The target is a sensor of blue light using FAD, from Acetobacteraceae.

Target sequence: MMPHEGGGGGRGGLFALSYVSRAVEPDSGSLHRVAREIAEHAGARNGSVCLTGALCLGDGCFAQVLEGPGPAVLDTFDRILLDPRHRDVRLLEFVPIASRRFAGRSMAFSGELAPGILAGAAVEHRLMERLGRGSVAHQAQVIATAMEAGLRPIA

Starting binder sequence: MREFTDEEQEAIIEFLLKLLALRRQGKKINAEEVKKEIEDEFGKKYSPSTIEVFEEIVEMLDKRR

Folding the sequences together gives this model.
Amino acid sequence: MMPHEGGGGGRGGLFALSYVSRAVEPDSGSLHRVAREIAEHAGARNGSVCLTGALCLGDGCFAQVLEGPGPAVLDTFDRILLDPRHRDVRLLEFVPIASRRFAGRSMAFSGELAPGILAGAAVEHRLMERLGRGSVAHQAQVIATAMEAGLRPIA
Amino acid sequence: MREFTDEEQEAIIEFLLKLLALRRQGKKINAEEVKKEIEDEFGKKYSPSTIEVFEEIVEMLDKRR
């Protein structure tokens, strides 16, 4: 099919969204299975709406990056906010992007990130409100980079 | 490529979450009214690129229920 050409930059452009959240049962022996199920469910849905991304876990938290058309990203995030398997969702990023970091992956599963990465983004938790949001962009970058590093290459 | 300061990125996040919460409560988002509020409240504070993102968010949510 021909590439999309319309004046869609501001209207149909690509956006990236990332968040971190706390697993409802962070010490559960099933946390890896829950994360994988979330990624598989998202992957099936993402293909139909032109979304790509990755999901990971660590420190009793989940984190996810979604990429694609802005409306699709937001509709999907709205559903994610209602998912009972996590709570305390903290949105880290919603920005226009020129290209996808996770192209070709409807929703990759990056596995478990090194200790401290997601806790640092989720909480700083004994200092949460005091440290606030001064480094949201940095946190999003660290997480996305770690997710990408944890993925297997596509052939 | 659009770049945003940390303050601008946090403002975009806060704005998006506010609008999503309103939509979830069943409140209609009037794009023209909200865009006017954006210009009045944020027009001198944030870059034109950031204002554009705020307005893009409003358009995304006005047409999606």

All structures and effects described here come from a predictive model and may not reflect real binding.

The first step combines E10L and M60E. Binder E10 only grazes target S135 and V136, whereas M60, on the third helix, lies against target F15, G70, P71, L74 and F94. Carrying both substitutions, the binder is predicted to bind far worse, and no reliable pose emerges. A charge in the nonpolar site around M60 is the likely cause, though E10L may contribute. The starting binder remains the working design.

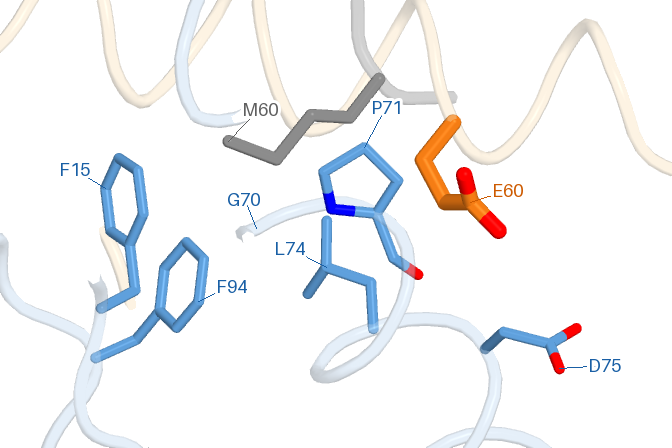
M60E beside target F15, P71, L74 and F94, with the old side chain gray, the new one orange and target residues blue. Each close-up shows one of several predicted models, with close polar atoms joined by dashes; the discussion ignores those that don't recur across predictions.

Next, L20M changes a first-helix leucine that rests on target F77, and M60I revisits the nonpolar site. When introduced together, they have little effect on predicted binding and are not kept. M20 reaches both F77 and D78, while I60 holds all the methionine's partners except F94. Both remain hydrophobic, which probably explains the tolerance.

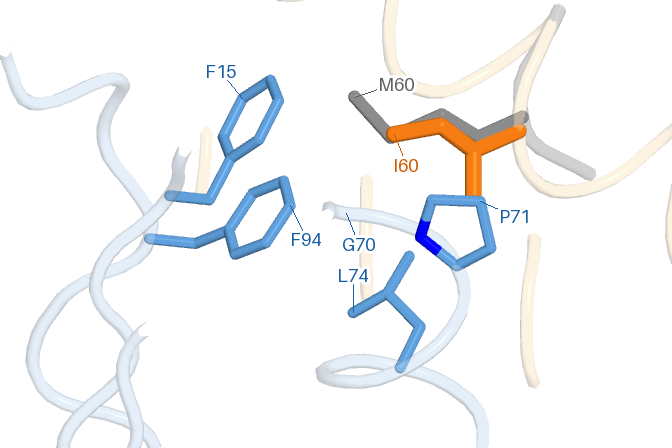
M60I with target F15, G70, P71, L74 and F94.

E10K reverses the charge near target S135 and V136, and E56Q neutralizes a glutamate lying against target F15. Where these are made, computed affinity is preserved, and the working design stands. K10 meets V136 and Q56 keeps F15, suggesting that neither position needs its negative charge.

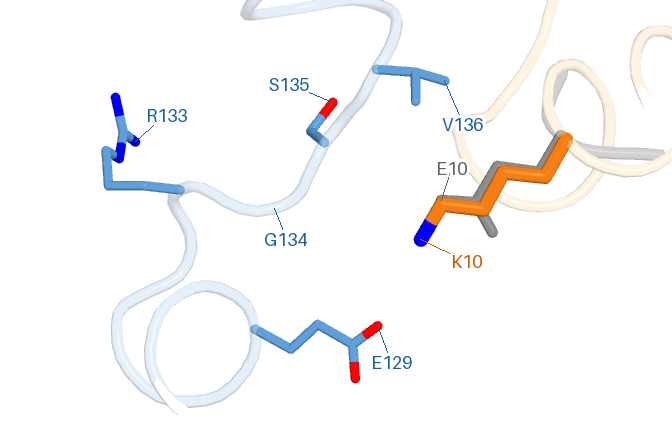
E10K near target S135 and V136.

The next step joins D6S, R24M and E59D. Binder D6 brushes target S135 and A137, and E59 has no lasting partner. R24 forms a salt bridge and a backbone hydrogen bond with target D78 and touches L82. The variant is predicted to bind like the working design and is set aside. S6 hydrogen-bonds to S135, and M24 moves onto L81. The salt bridge seems dispensable, although these gains may offset its loss.

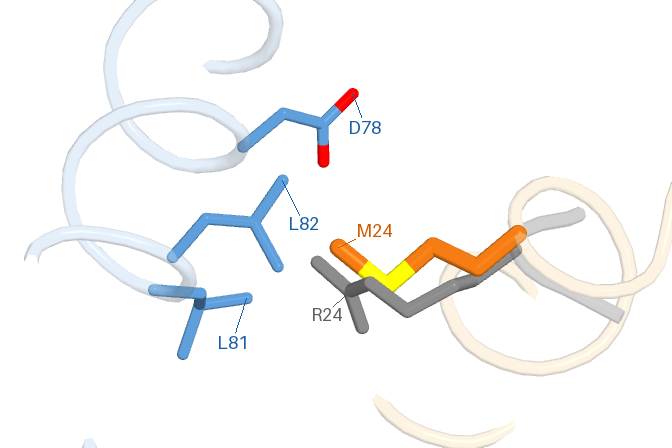
R24M with target D78, L81 and L82.

D6E lengthens the aspartate near target S135, while L20A and E56V shorten the side chains on target F77 and F15. Together they severely impair modelled binding and are dropped. The pose shifts, A20 touches L81 instead of F77, E6 and V56 lack steady partners, and binder R24 loses its salt bridge. Lost hydrophobic bulk at position 20 is a plausible cause, but it is not isolated.

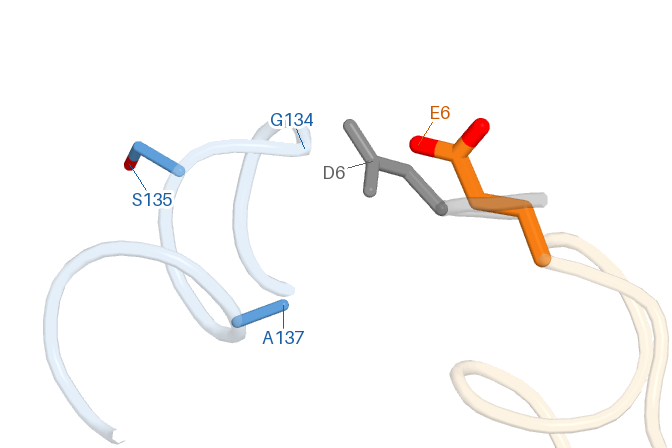
D6E near target G134, S135 and A137.

R2P, which replaces an arginine on target P96, comes with E10K and I13R. Binder I13 lies along the target strand at L91, L92 and E93. Predicted affinity holds level, and nothing is carried forward. P2 and K10 make no stable contact, but R13 keeps L91 and L92 and reaches V136. Arginine's long aliphatic stem can apparently stand in for isoleucine.

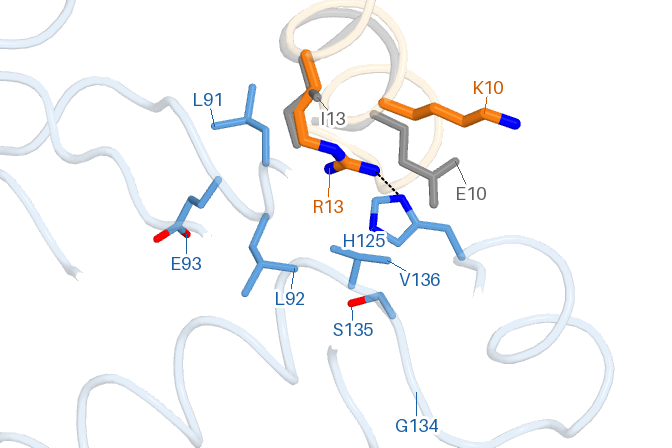
I13R and E10K with target L91, L92, E93 and V136.

L16F enlarges a binder leucine seated on target L74, L91 and F94. It is accompanied by E10N near target V136 and E56D at target F15. This binder is expected to bind worse than the working design and is discarded. F16 retains the leucine's partners and adds target L17 and F77, N10 stays peripheral, and D56 keeps F15. The contacts do not explain the decline, though the ring may crowd the site.

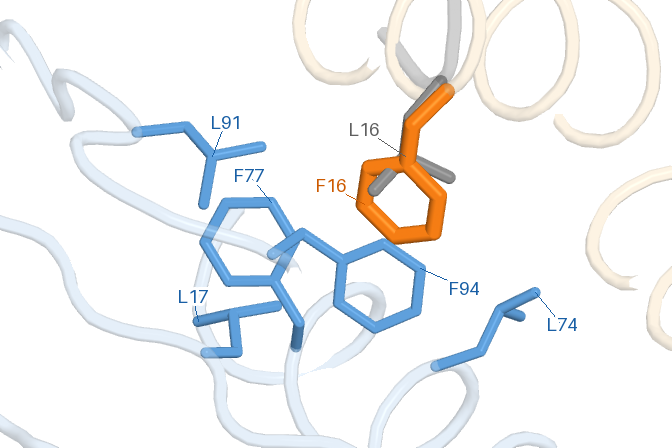
L16F among target L17, L74, F77, L91 and F94.

Q9H changes a glutamine touching target A137, while I13R and E56Q return at the target's L91 strand and F15. The three improve predicted binding, and this variant becomes the working design. H9 adds E93, R13 reaches V136 and hydrogen-bonds to the L92 backbone, and Q56 stays on F15. An exposed strand backbone offers good partners for a donor such as arginine. Still, I13R and E56Q each appeared earlier without a gain, so H9 or the combination may matter.

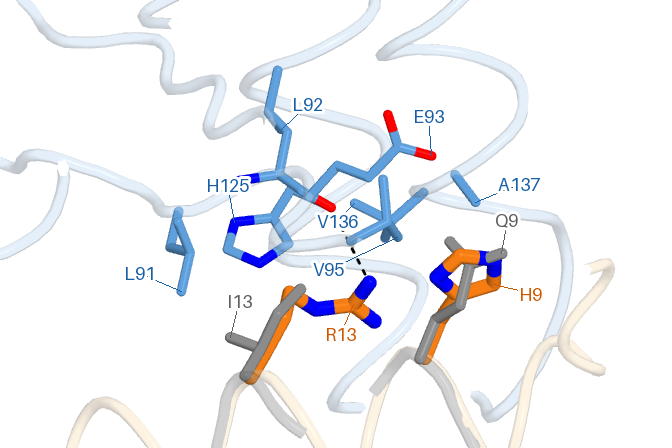
I13R and Q9H with target L91, L92, E93, V136 and A137.

Q56M and M60L alter two binder residues that both touch target F15, with M60 also spanning G70, P71, L74 and F94. Where they are made, computed affinity falls steeply, so neither is kept. M56 holds F15, but L60 loses it along with F94. Leucine may fit this site poorly, although the pair leaves the cause uncertain.

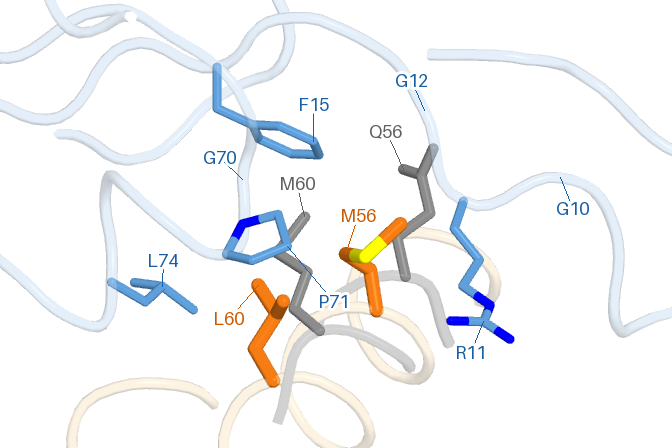
M60L and Q56M with target F15, G70, P71 and L74.

R13Y replaces the arginine bonded to the target's L92 backbone, while K63I and R64M change binder residues with no steady partners. The variant is predicted to bind far worse and is dropped. Y13 turns toward target F77 and bonds to the V89 backbone, while I63 and M64 stay free. The pose shifts, parting binder L16 from F94 and binder L17 from L91. A rigid ring at position 13 probably disturbs how the helix lies along the strand.

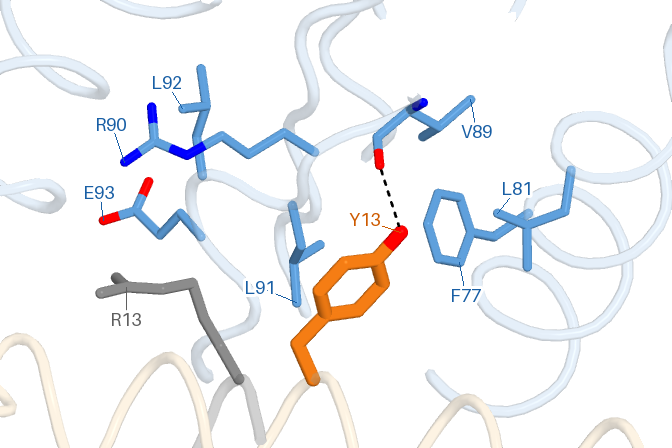
R13Y with target F77, V89, L91 and L92.

H9I, I12M and R24Y follow. Binder H9 touches target E93 and A137, I12 grazes F94, and R24 pairs with D78. The substitutions leave modelled binding essentially unchanged and are not adopted. I9 adds V95 and M12 reaches V95 and P96, but Y24 finds no stable partner and R13 loses its backbone bond. Extra nonpolar contact may balance the polar losses.

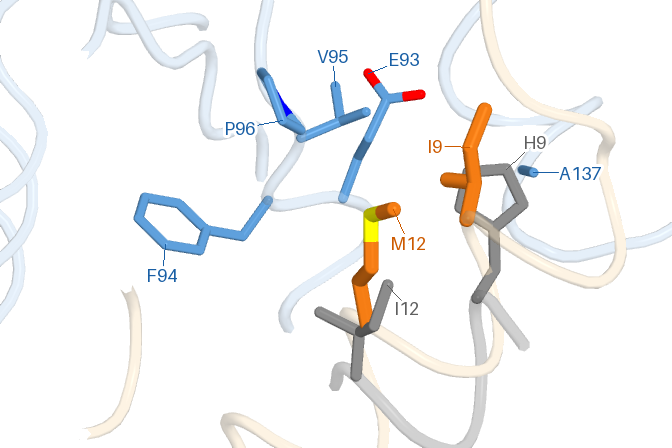
H9I and I12M with target E93, V95, P96 and A137.

I12V trims the side chain near target F94, and E59I replaces a glutamate that brushes target R11. Predicted affinity drops sharply, and the working design stands. V12 actually settles against F94, while I59 has no lasting contact. These changes do not account for so large a loss, though exchanging a charge for an exposed hydrophobe may be unfavorable.

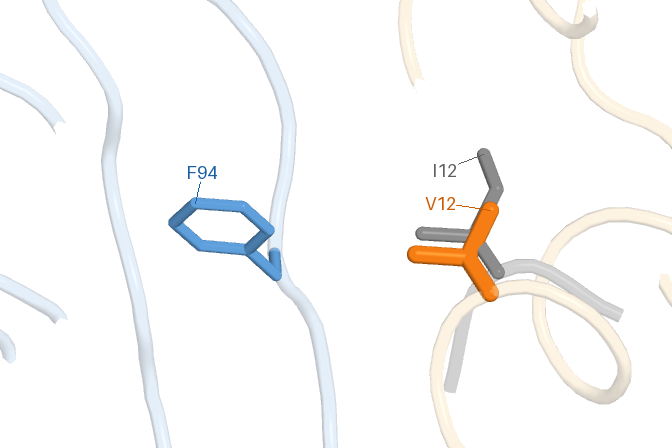
I12V beside target F94.

K63A and R64P alter two residues near the binder's C-terminus, neither steadily touching the target. Carrying them, the binder is expected to bind like the working design, and they are left out. Both positions stay free, while binder R65 forms a salt bridge with target D75. Even proline is tolerated, presumably because little helix follows it.

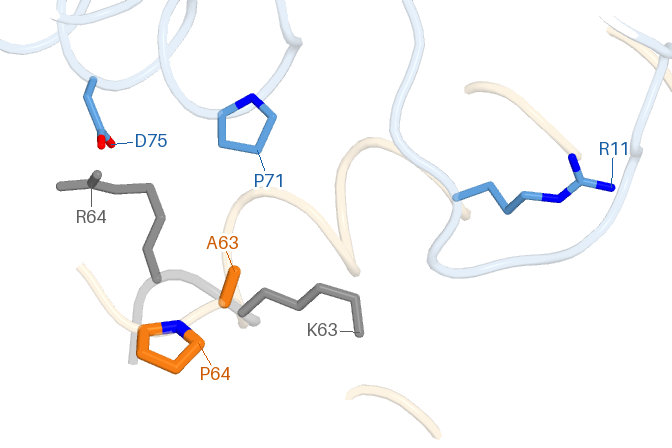
K63A and R64P near target R11, P71 and D75.

R13F, L20F and M60E change the residues on the target's L91 strand, on F77 and in the nonpolar site beside L74. They greatly impair predicted binding and are discarded. In a shifted pose, F13 and F20 both lie on F77 and L81, and E60 keeps only target F15. The result echoes the earlier ring at position 13 and charge at 60, and either could be responsible.

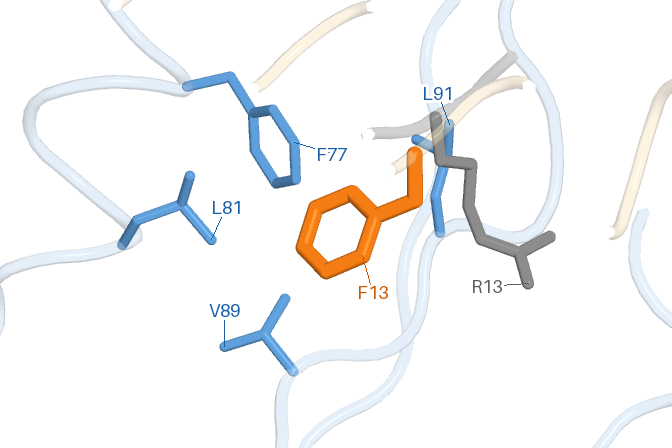
R13F with target F77, L81, V89 and L91, the old binder laid onto the new pose.

L16I reshapes the side chain on target L74 and F94, and F54L shrinks a binder residue with no steady target contact. Computed affinity climbs, and this variant becomes the working design. The pose adjusts so that I16 adds target L91, binder L17 moves onto F77, and L20 gains D78. Isoleucine may suit this hydrophobic surface better, or L54, still away from the target, may let the helices settle differently.

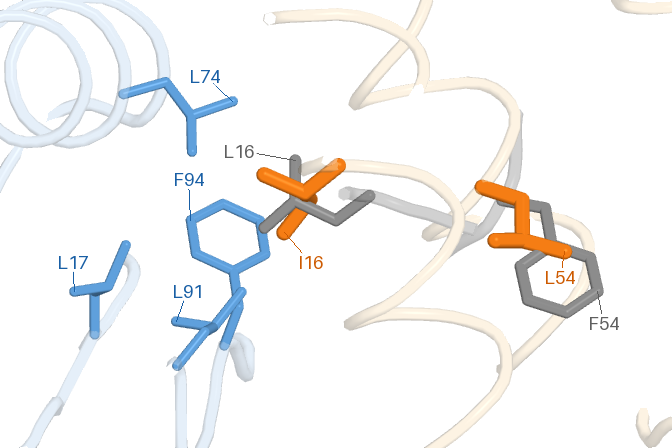
L16I among target L17, L74, L91 and F94.

R2P is now combined with V53T and M60I. Binder R2 has no steady partner at this stage, V53 touches target P96, and M60 fills its usual site. The variant is predicted to bind like the working design and is not kept. P2 meets P96, T53 moves to F94, and I60 loses target F15 and F94. Those same losses therefore seem insufficient to explain the earlier decline with leucine.

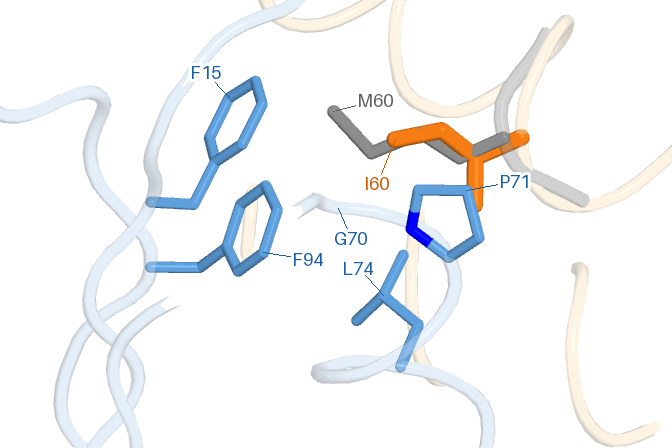
M60I with target F15, G70, P71, L74 and F94.

M1S replaces the binder's unengaged first residue, while M60I again changes the side chain between target F15 and L74. The pair has no appreciable effect on modelled binding and is set aside. S1 only skims target E93, and I60 holds G70, P71 and L74, which appear to be enough for isoleucine.

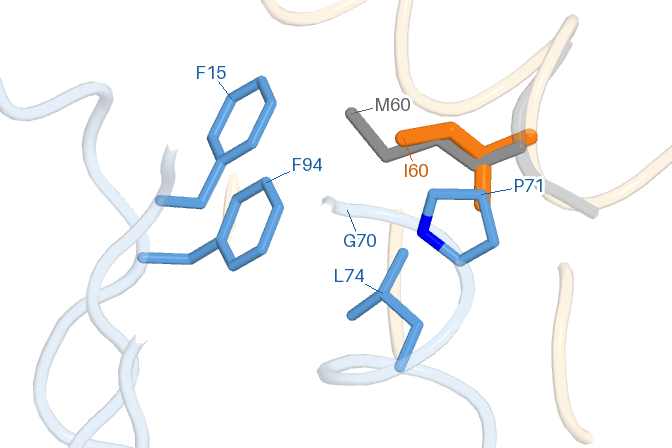
M60I beside target G70, P71 and L74, with F15 and F94 also shown.

M1S and R2P in the N-terminal loop then join F15L in the binder's first helix. None of the three old residues steadily touches the target. Predicted affinity rises, and all three are kept. S1 hydrogen-bonds to the backbone of target P96, while P2 and L15 make no lasting contact. Proline may steady the loop for that bond, or L15 may improve the binder's own packing. M1S and R2P brought no gain in their separate earlier appearances.

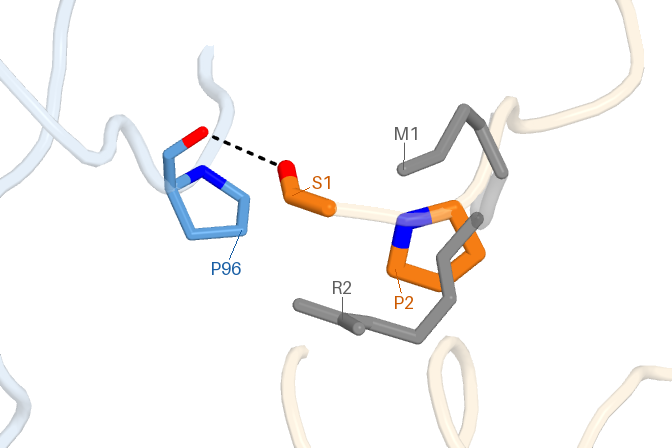
M1S and R2P near target P96, the old binder laid onto the new pose.

This is the best design, carrying M1S, R2P, Q9H, I13R, F15L, L16I, F54L and E56Q. It has a confidently modelled interface and is predicted to bind far better than the starting binder.

Final sequence: SPEFTDEEHEAIRELILKLLALRRQGKKINAEEVKKEIEDEFGKKYSPSTIEVLEQIVEMLDKRR

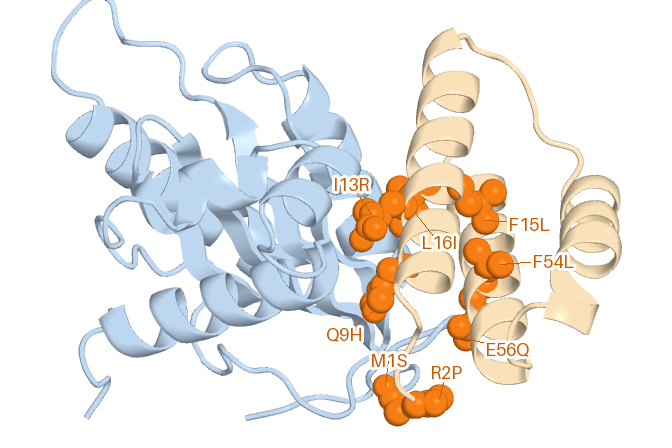
The final complex, with the target pale blue, the binder pale orange and side chains that differ from the start as orange spheres.

For this target, the predictions favor an aliphatic core on the surface formed by its L74, F77, L91 and F94: isoleucine at binder position 16, leucine or methionine at 20, and methionine or isoleucine at 60, supported by the unvaried I57 and L61. Along the target strand, they favor R13 reaching the L92 backbone, H9 beside E93 and A137, and S1 near P96. Binder R23 and R24 complement the acidic D75 and D78, though R24 appears replaceable.

Glutamate at 60 and aromatic rings at 13 each recur in designs with large predicted losses and are the clearest things to avoid. Phenylalanine at 16, alanine or phenylalanine at 20, and the pairs Q56M with M60L and I12V with E59I also warrant caution, although no single substitution was tested alone.